Biochemist: The binder is an antibody Fv, and it covers a patch of loops and neighboring helices on a bacterial UPF0033 domain-containing protein.

The target reads: METLDLRGLLCPLTWARTKYALSRLKPGADLLVLVDHRPAVPDIRRNAEETGNEVVSSRETDPGVWEMVLRKG

The starting design reads: VH: QVQLVQSGAEVKETGESLNISCKVSGNSLTDYYFSWVRQMPGNGLEWMGRINPLSGYANYRPSFQGHVTISADKSTSTAYLQWRSLKASDTAMYYCARHSYIEYNRGYYYDVLDIWGQGTMVTVSS VL: EIVMTQSPLTLPVTPGAPASISCRSSQSLLLDNGMTLLDWYLQKPGQSPQLLIYLVSNRFSGVPDRFSGSGSGTDFTLKISRVEAEDVGVYYCMQQFLNIDFGQGTRLEIK

Modelled complex:
């Protein structure tokens, strides 16, 4: 599973980098995304789903840090 | 409604340490990133770095990395800019500013610096 | 680092006349999703900076409609259709594509 660390980035860079990473994956592959910007979580979720990808999981693993697992559609 | 209130003016000598503060009122400190911006006398704005007070992550303009420390105390809703050893070239006005996100078209978000503190003047004599 | 170059550096304007400020970036500020990460700020005399325009052309809340922004890629323009006395100050373009860089500022003056 490929990991993408986006801590320190703000919108819209968080989604832009996620989109690029997903574009290089084969269908069914998973991407682990780390963000520490609260609005990036719903932003990535909405954009991933709208572009045919799945949000497998999303959780706050440390205060202010979210791990999202995305599956390439 | 939301205000950033900065600590008062400082007059220091080279080699001294300094900690200036930016206190947030009206909102939780932990929902936003905060930047520090320098303005040397007679000059323009220069971004120094920013912090997420909840995660504790800070990123810096490379030229400031190692010279200043950006930190936050979420219990007091306060962000900090710190020097271990001041230089004469640190003489400047220092602003803190909040990164707020706005919804751009179809639920896309974009961050802007919408709220600024009043500034803290730091004067460093050799 | 992205170098942001403004012109002119000083802009004297007769009250009621239009004003135009140019900003050029050393690289494109366009993201793959079509957004161009260029904002404009105004610092009035003795005040902190304030946001005017975000994403090239969008006026921030409360900004009068005499302010407009345009541009693409690396070339950007802020226009004031009719300058008023309250518009005096220093105007900065700012990029957010790679960290943050400000232009050197354009000081607008009433003559």
């Amino acid at each position: 599973m490929e990991t993408l660390d986006l801590r320190g980035l703000l919108c819209p860079l968080t989604w832009a980098r996620t989109k690029y990473a997903l574009s290089r994956l084969k269908p069914g592959a998973d991407l682990l995304v780390l963000v520490d910007h609260r609005p990036a979580v719903p932003d990535i979720r909405r954009n991933a789903e709208e572009t045919g990808n799945e949000v497998v999981s999303s959780r706050e693993t440390d205060p202010g840090v979210w791990e999202m697992v995305l599956r390439k559609g | 409604q939301v205000q950033l209130v900065q600590s008062g003016a400082e007059v220091k000598e080279t080699g001294e340490s300094l900690n200036i503060s930016c206190k947030v009122s009206g909102n939780s400190l932990t929902d936003y990133y905060f930047s520090w911006v320098r303005q040397m006398p007679g000059n323009g704005l220069e971004w120094m770095g920013r912090i997420n007070p909840l995660s504790g992550y800070a990123n810096y303009r490379p030229s400031f990395q190692g010279h200043v420390t950006i930190s936050a105390d979420k219990s007091t809703s306060t962000a900090y800019l710190q020097w271990r050893s001041l230089k004469a070239s640190d003489t400047a006005m220092y602003y803190c500013a909040r990164h707020s996100y706005i919804e751009y078209n179809r639920g896309y978000y974009y961050d802007v610096l919408d709220i600024w503190g009043q500034g803290t003047m730091v004067t460093v004599s050799s | 680092e992205i170098v942001m170059t403004q012109s002119p550096l000083t802009l004297p304007v007769t009250p009621g006349a239009p004003a135009s400020i140019s900003c050029r970036s050393s690289q494109s500020l366009l993201l793959d999703n079509g957004m161009t990460l260029l904002d404009w700020y105004l610092q009035k005399p003795g005040q902190s900076p304030q946001l005017l325009i975000y994403l090239v052309s969008n006026r921030f809340s409360g900004v009068p409609d005499r302010f407009s922004g345009s541009g693409s890629g690396t070339d950007f323009t802020l226009k004031i259709s009719r300058v008023e006395a309250e518009d005096v100050g220093v105007y900065y373009c700012m990029q957010q594509f790679l960290n943050i860089d400000f232009g050197q500022g354009t000081r607008l003056e009433i003559k």

What does that surface offer?

Structural biologist: A largely nonpolar loop, G8 to P12, lies alongside a polar stretch of D36, H37 and R38, and a helix presents D43, R46 and N47. VH makes most of the contacts, while VL rests against P12, L13 and A16. Every structure and outcome here is a computed prediction, with nothing measured. Numbering is sequential along each chain; binder residues carry VH or VL, and the rest belong to the target.

Biochemist: What happens with VH D31->Y + VH S55->K + VH N59->Q + VH Y109->I?

Structural biologist: Predicted affinity falls sharply. VH Y31 trades a salt bridge to R38 for simple packing, and VH K55 leaves the serine's hydrogen bond with D36 to lean on V65. VH Q59 reaches the G8 backbone, and VH I109 keeps its hold on C11 and D43 while adding P39. The lost polar pairings may be responsible, but no mutation is isolated.

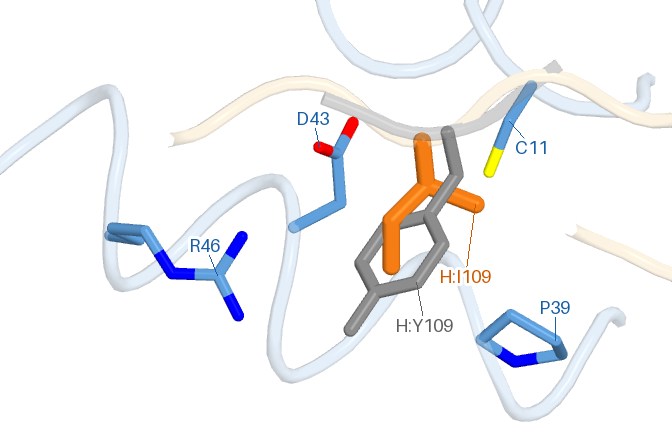
VH Y109->I near C11, P39, D43 and R46, with the old side chain in gray, the new in orange and target residues in blue. Throughout, dashed lines are the polar contacts of just the one model drawn; some don't hold up in repeat predictions, and the text doesn't count them.

Biochemist: And VH N52->T + VL L31->F?

Structural biologist: That design scores far below the incumbent, which is still the starting sequence. In CDR-H2, VH T52 bonds to the D36 side chain, where asparagine bonded to its backbone. In CDR-L1, VL F31 keeps A16 but swaps L13 for P12. VH Y33 and VH Y109 lose hydrogen bonds to G8 and D43 respectively, suggesting a shifted fit.

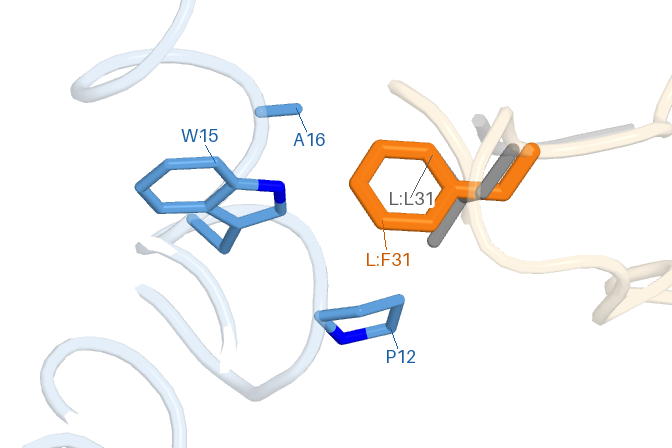
VL L31->F beside P12, W15 and A16, with the old binder overlaid on the new pose.

Biochemist: What about VH N52->R + VH L54->Y + VH G107->E + VH Y109->F?

Structural biologist: The set is predicted to destabilize the complex. VH R52 retains the bond to the D36 backbone but brings positive charge near R38, a plausible cost. VH Y54 and VH F109 preserve the earlier contacts, the latter adding P39, and VH E107 makes backbone hydrogen bonds to R46 and N47. Those additions evidently don't compensate.

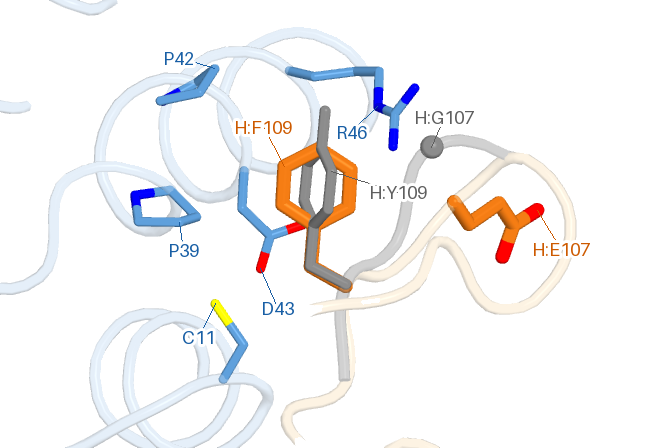
VH Y109->F and VH G107->E with C11, P39, P42, D43 and R46.

Biochemist: How does VH N52->T do alone?

Structural biologist: It scores below the incumbent. Threonine again takes the D36 side chain in place of its backbone, while VH Y33 moves off G8 toward H37 and loses its own bond to the D36 side chain. I infer that asparagine suits this polar network better. The drop is smaller than with VL L31->F included, so that mutation probably added a cost.

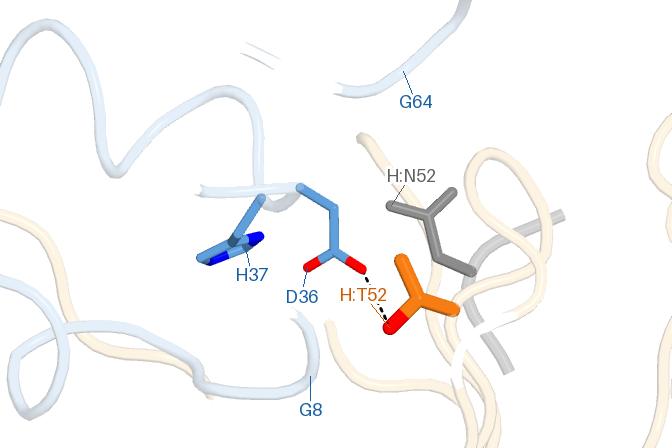
VH N52->T among G8, D36, H37 and G64.

Biochemist: And VH S55->M?

Structural biologist: It is computed to be unfavorable. Serine sits against D36 and hydrogen-bonds to it; methionine has no hydroxyl to offer and extends to V65. Although VH N52 picks up a bond to D36, a small polar side chain seems the better neighbor for that carboxylate.

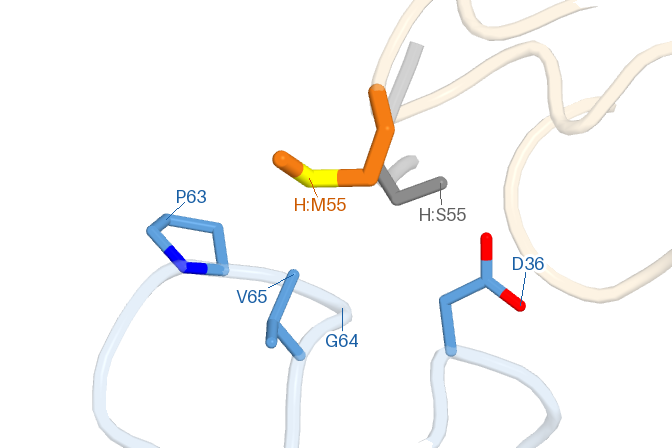
VH S55->M near D36, P63, G64 and V65.

Biochemist: What does VH Y33->K do in CDR-H1?

Structural biologist: Predicted affinity drops. Lysine still lies against L10 and D36 and adds H37, but it gives up G8 and bonds to the D36 backbone instead of the side chain. The VH D31 salt bridge to R38 disappears too. A flexible cation may fit poorly beside L10, even with an acid nearby.

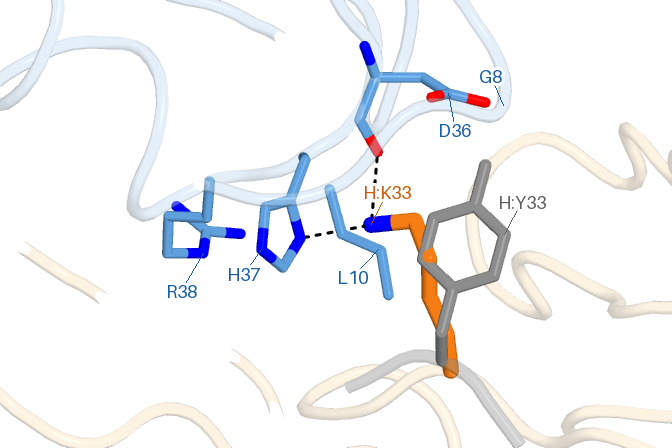
VH Y33->K with G8, L10, D36, H37 and R38.

Biochemist: How about VL N33->D + VL L98->K?

Structural biologist: This pair is predicted to stabilize the complex, and it becomes the incumbent. VL N33 only grazed P12, neither new side chain makes a consistent target contact, and VL L31 loses L13. The contacts don't explain the gain.

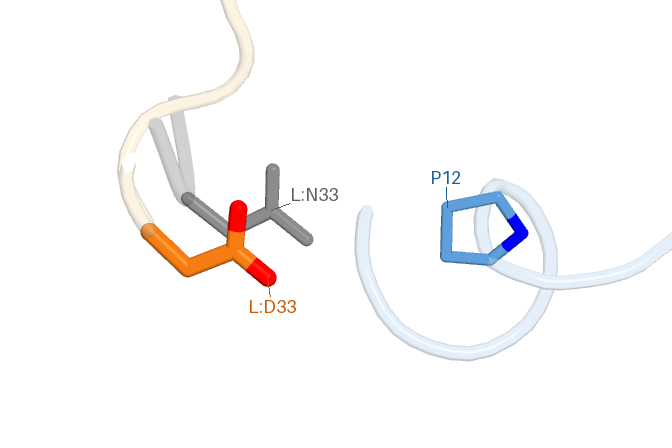
VL N33->D near P12.

Biochemist: On that background, what about VH E103->D?

Structural biologist: Predicted affinity rises, so it is carried forward. Neither acid contacts the target consistently in this comparison. Elsewhere, VH S55 gains G64, and VH D111 pairs backbone to backbone with C11. The shorter side chain may help CDR-H3 settle, though that is an inference.

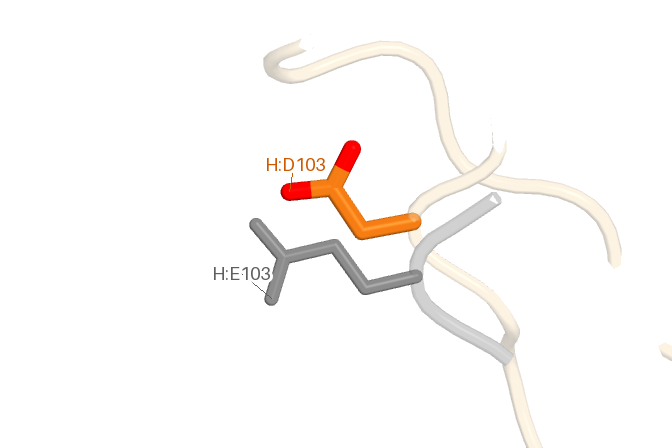
Close-up of VH E103->D, with no target residue near enough to be drawn.

Biochemist: And VH S55->M + VH Y110->F?

Structural biologist: Together they score below the incumbent. VH F110 rests on P12 just as tyrosine did. VH M55 touches D36, G64 and V65 but again forfeits the hydrogen bond to D36, even as VH D103 finds a salt bridge to R46. The earlier single mutation makes methionine the likelier cause.

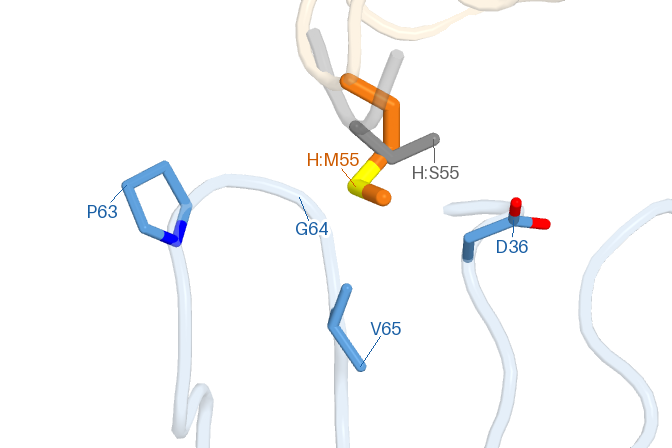
VH S55->M beside D36, P63, G64 and V65.

Biochemist: What comes of VH Y57->L + VH A58->T + VH G107->Y + VL F97->D?

Structural biologist: The combination is computed to be favorable and takes over as the incumbent. VH L57 keeps R7 but releases G8, and VH Y107 makes a backbone hydrogen bond to N47, where glycine only skimmed the helix. VH T58 stays off the target, and VL D97 brushes L13 as phenylalanine did. VH Y33 shifts from G8 to H37, VH N52 adds a bond to D36, and VH D103 forms a salt bridge with R46. These polar links could explain the gain, but no single mutation can be credited.

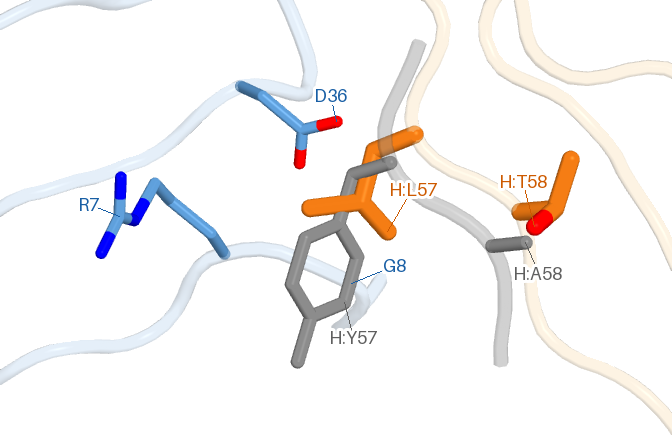
VH Y57->L and VH A58->T near R7, G8 and D36.

Biochemist: What about VH Y33->R + VH N52->D?

Structural biologist: Predicted affinity falls steeply. VH R33 forms a salt bridge with D36, but VH D52 loses the asparagine's hydrogen bonds to that residue, and VH S55 lets go of it as well. Putting one carboxylate beside another may unravel the network, and the arginine may share the blame.

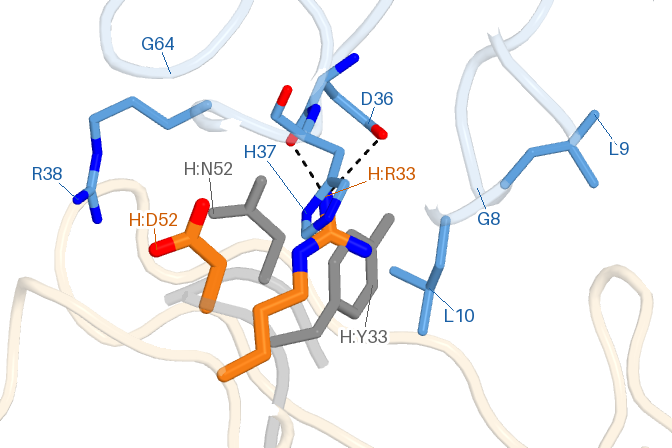
VH Y33->R and VH N52->D around G8, L10, D36, H37 and R38.

Biochemist: And VH L57->I + VH Y109->S?

Structural biologist: They are predicted to destabilize the complex strongly. VH I57 retains R7 and adds D36. In the incumbent, VH Y109 spans C11, P39, P42 and D43; serine keeps only C11 and the backbone bond to D43. The salt bridge from VH D103 to R46 also goes. Stripping the ring from that largely nonpolar patch looks like the main cost, though it isn't isolated.

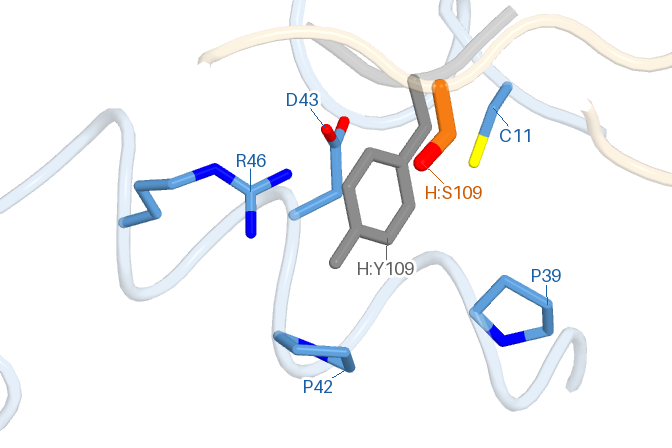
VH Y109->S with C11, P39, P42, D43 and R46.

Biochemist: How does VH L57->R fare?

Structural biologist: Predicted affinity is essentially unchanged, so the leucine stays. Arginine still lies against R7 and gains a salt bridge to D36, but it puts like charges together, and VH N52 loses a bond to D36. The effects may cancel.

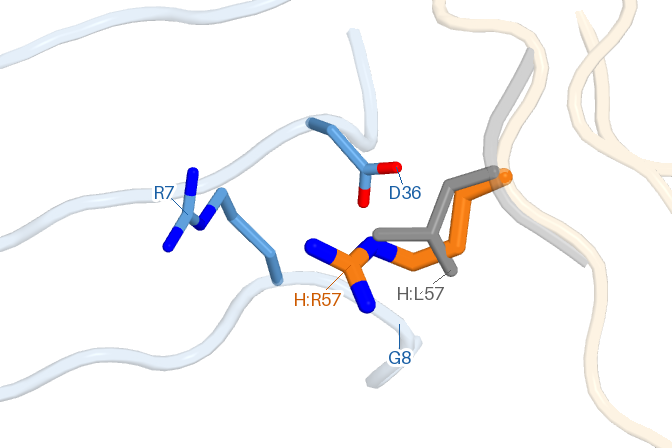
VH L57->R near R7, G8 and D36.

Biochemist: And VH Y33->N?

Structural biologist: It scores about level with the incumbent, which stays. Asparagine keeps L10 and hydrogen-bonds to H37 in place of D36, while VH N59 reaches the G8 backbone. The ring therefore seems dispensable here, which suggests that lysine and arginine were troubled more by their charge or length.

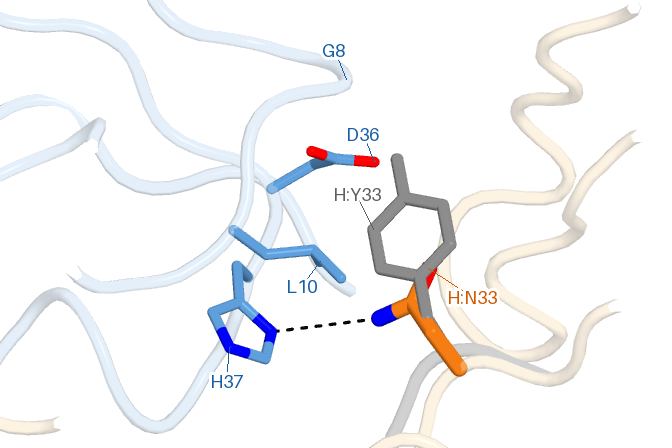
VH Y33->N among G8, L10, D36 and H37.

Biochemist: What about VH R106->K + VH Y109->N + VL D33->N + VL L37->R?

Structural biologist: That is computed to be highly unfavorable. VH K106 keeps the backbone bond to R46, and VL N33 touches A16 as the aspartate now does. VH N109 bonds to the P39 backbone but no longer covers P39 or P42. VL R37 loses the leucine's nonpolar contact with P12 and nearly all of it with L13, and the VH D103 salt bridge to R46 breaks. Polar groups probably serve both hydrophobic patches poorly.

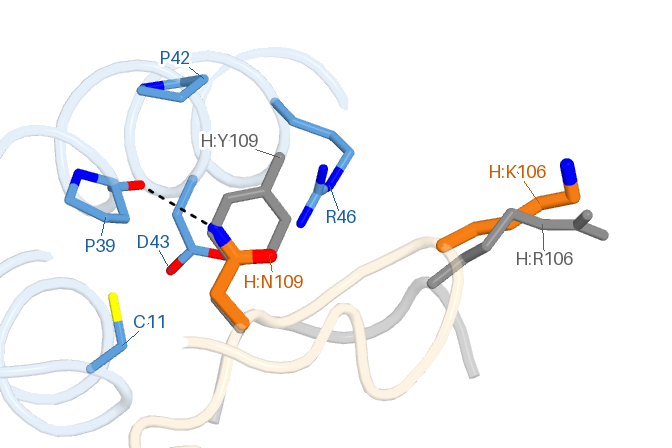
VH Y109->N and VH R106->K near C11, P39, P42, D43 and R46.

Biochemist: And VH S55->T + VH L57->Y + VH Y107->W + VH D111->K?

Structural biologist: The design scores far below the incumbent. The prediction settles on no reliable binding arrangement, so new contacts can't be read. VH D111 had nestled against L10, C11 and H37, hydrogen-bonding to H37 and the C11 backbone. Reversing its charge is my main suspect, though the other mutations could contribute.

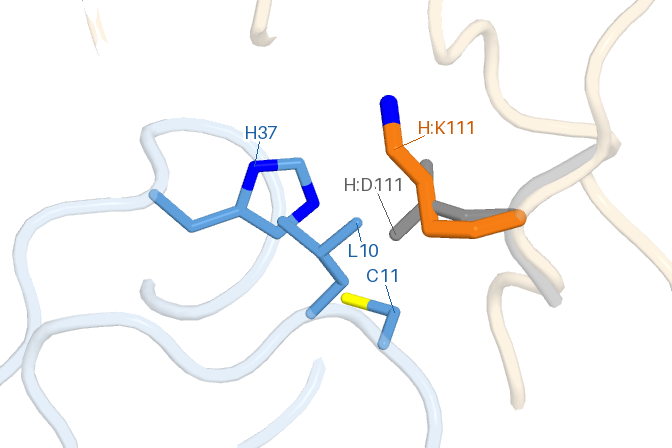
VH D111->K with L10, C11 and H37.

Biochemist: What happens with VH L54->Y + VH D103->P?

Structural biologist: Predicted affinity drops by a wide margin. VH Y54 keeps G64 but loses P63. VH P103 cannot form the salt bridge to R46, and VH R106 loses its backbone bond to that residue too. Proline may also distort CDR-H3, though the two mutations can't be separated.

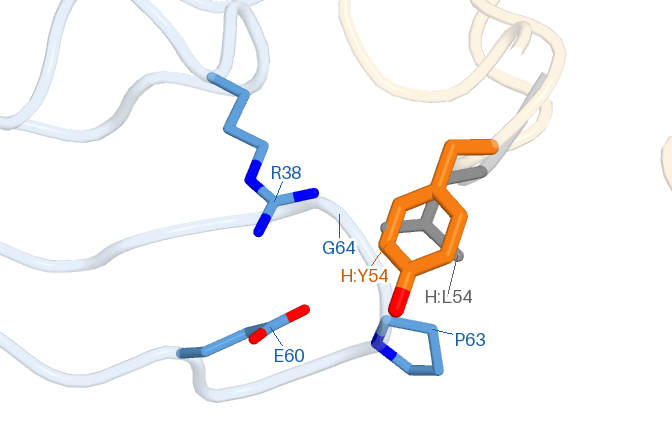
VH L54->Y near R38, E60, P63 and G64.

Biochemist: Which design comes out best overall?

Structural biologist: The one carrying VH Y57->L + VH A58->T + VH E103->D + VH G107->Y + VL N33->D + VL F97->D + VL L98->K. It scores far above the start, with a confidently predicted interface in which VL D33 touches A16 and VL K98 touches L9.

Its sequence is: VH: QVQLVQSGAEVKETGESLNISCKVSGNSLTDYYFSWVRQMPGNGLEWMGRINPLSGLTNYRPSFQGHVTISADKSTSTAYLQWRSLKASDTAMYYCARHSYIDYNRYYYYDVLDIWGQGTMVTVSS VL: EIVMTQSPLTLPVTPGAPASISCRSSQSLLLDDGMTLLDWYLQKPGQSPQLLIYLVSNRFSGVPDRFSGSGSGTDFTLKISRVEAEDVGVYYCMQQDKNIDFGQGTRLEIK

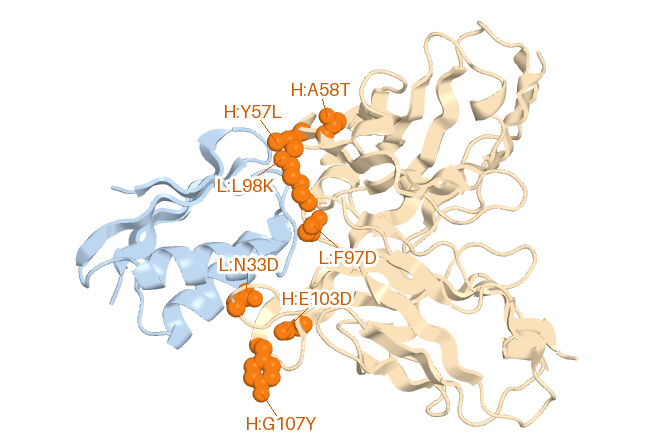
The final complex, with the target in pale blue, the binder in pale orange and side chains that differ from the start as orange spheres.

Biochemist: So what does this target want from a binder?

Structural biologist: Around D36, the predictions favor compact, neutral hydrogen-bonding side chains at VH N52 and VH S55, with tyrosine or asparagine at VH 33 beside L10. They favor acids at VH D31 facing R38, VH D103 facing R46, and VH D111 against C11 and H37. Nonpolar surface belongs at VH Y109, over P39 and P42, and at VL L37, over P12 and L13. The preferences for those acids and nonpolar groups rest mostly on combined mutations, so they are less certain.

VH 57 tolerates leucine or arginine. The predictions argue against long cations at VH 33, long side chains at VH 55, replacing VH N52 or VH D111, and small polar residues at VH 109. A new salt bridge to D36 brings no predicted gain when the hydrogen bonds already surrounding it are lost.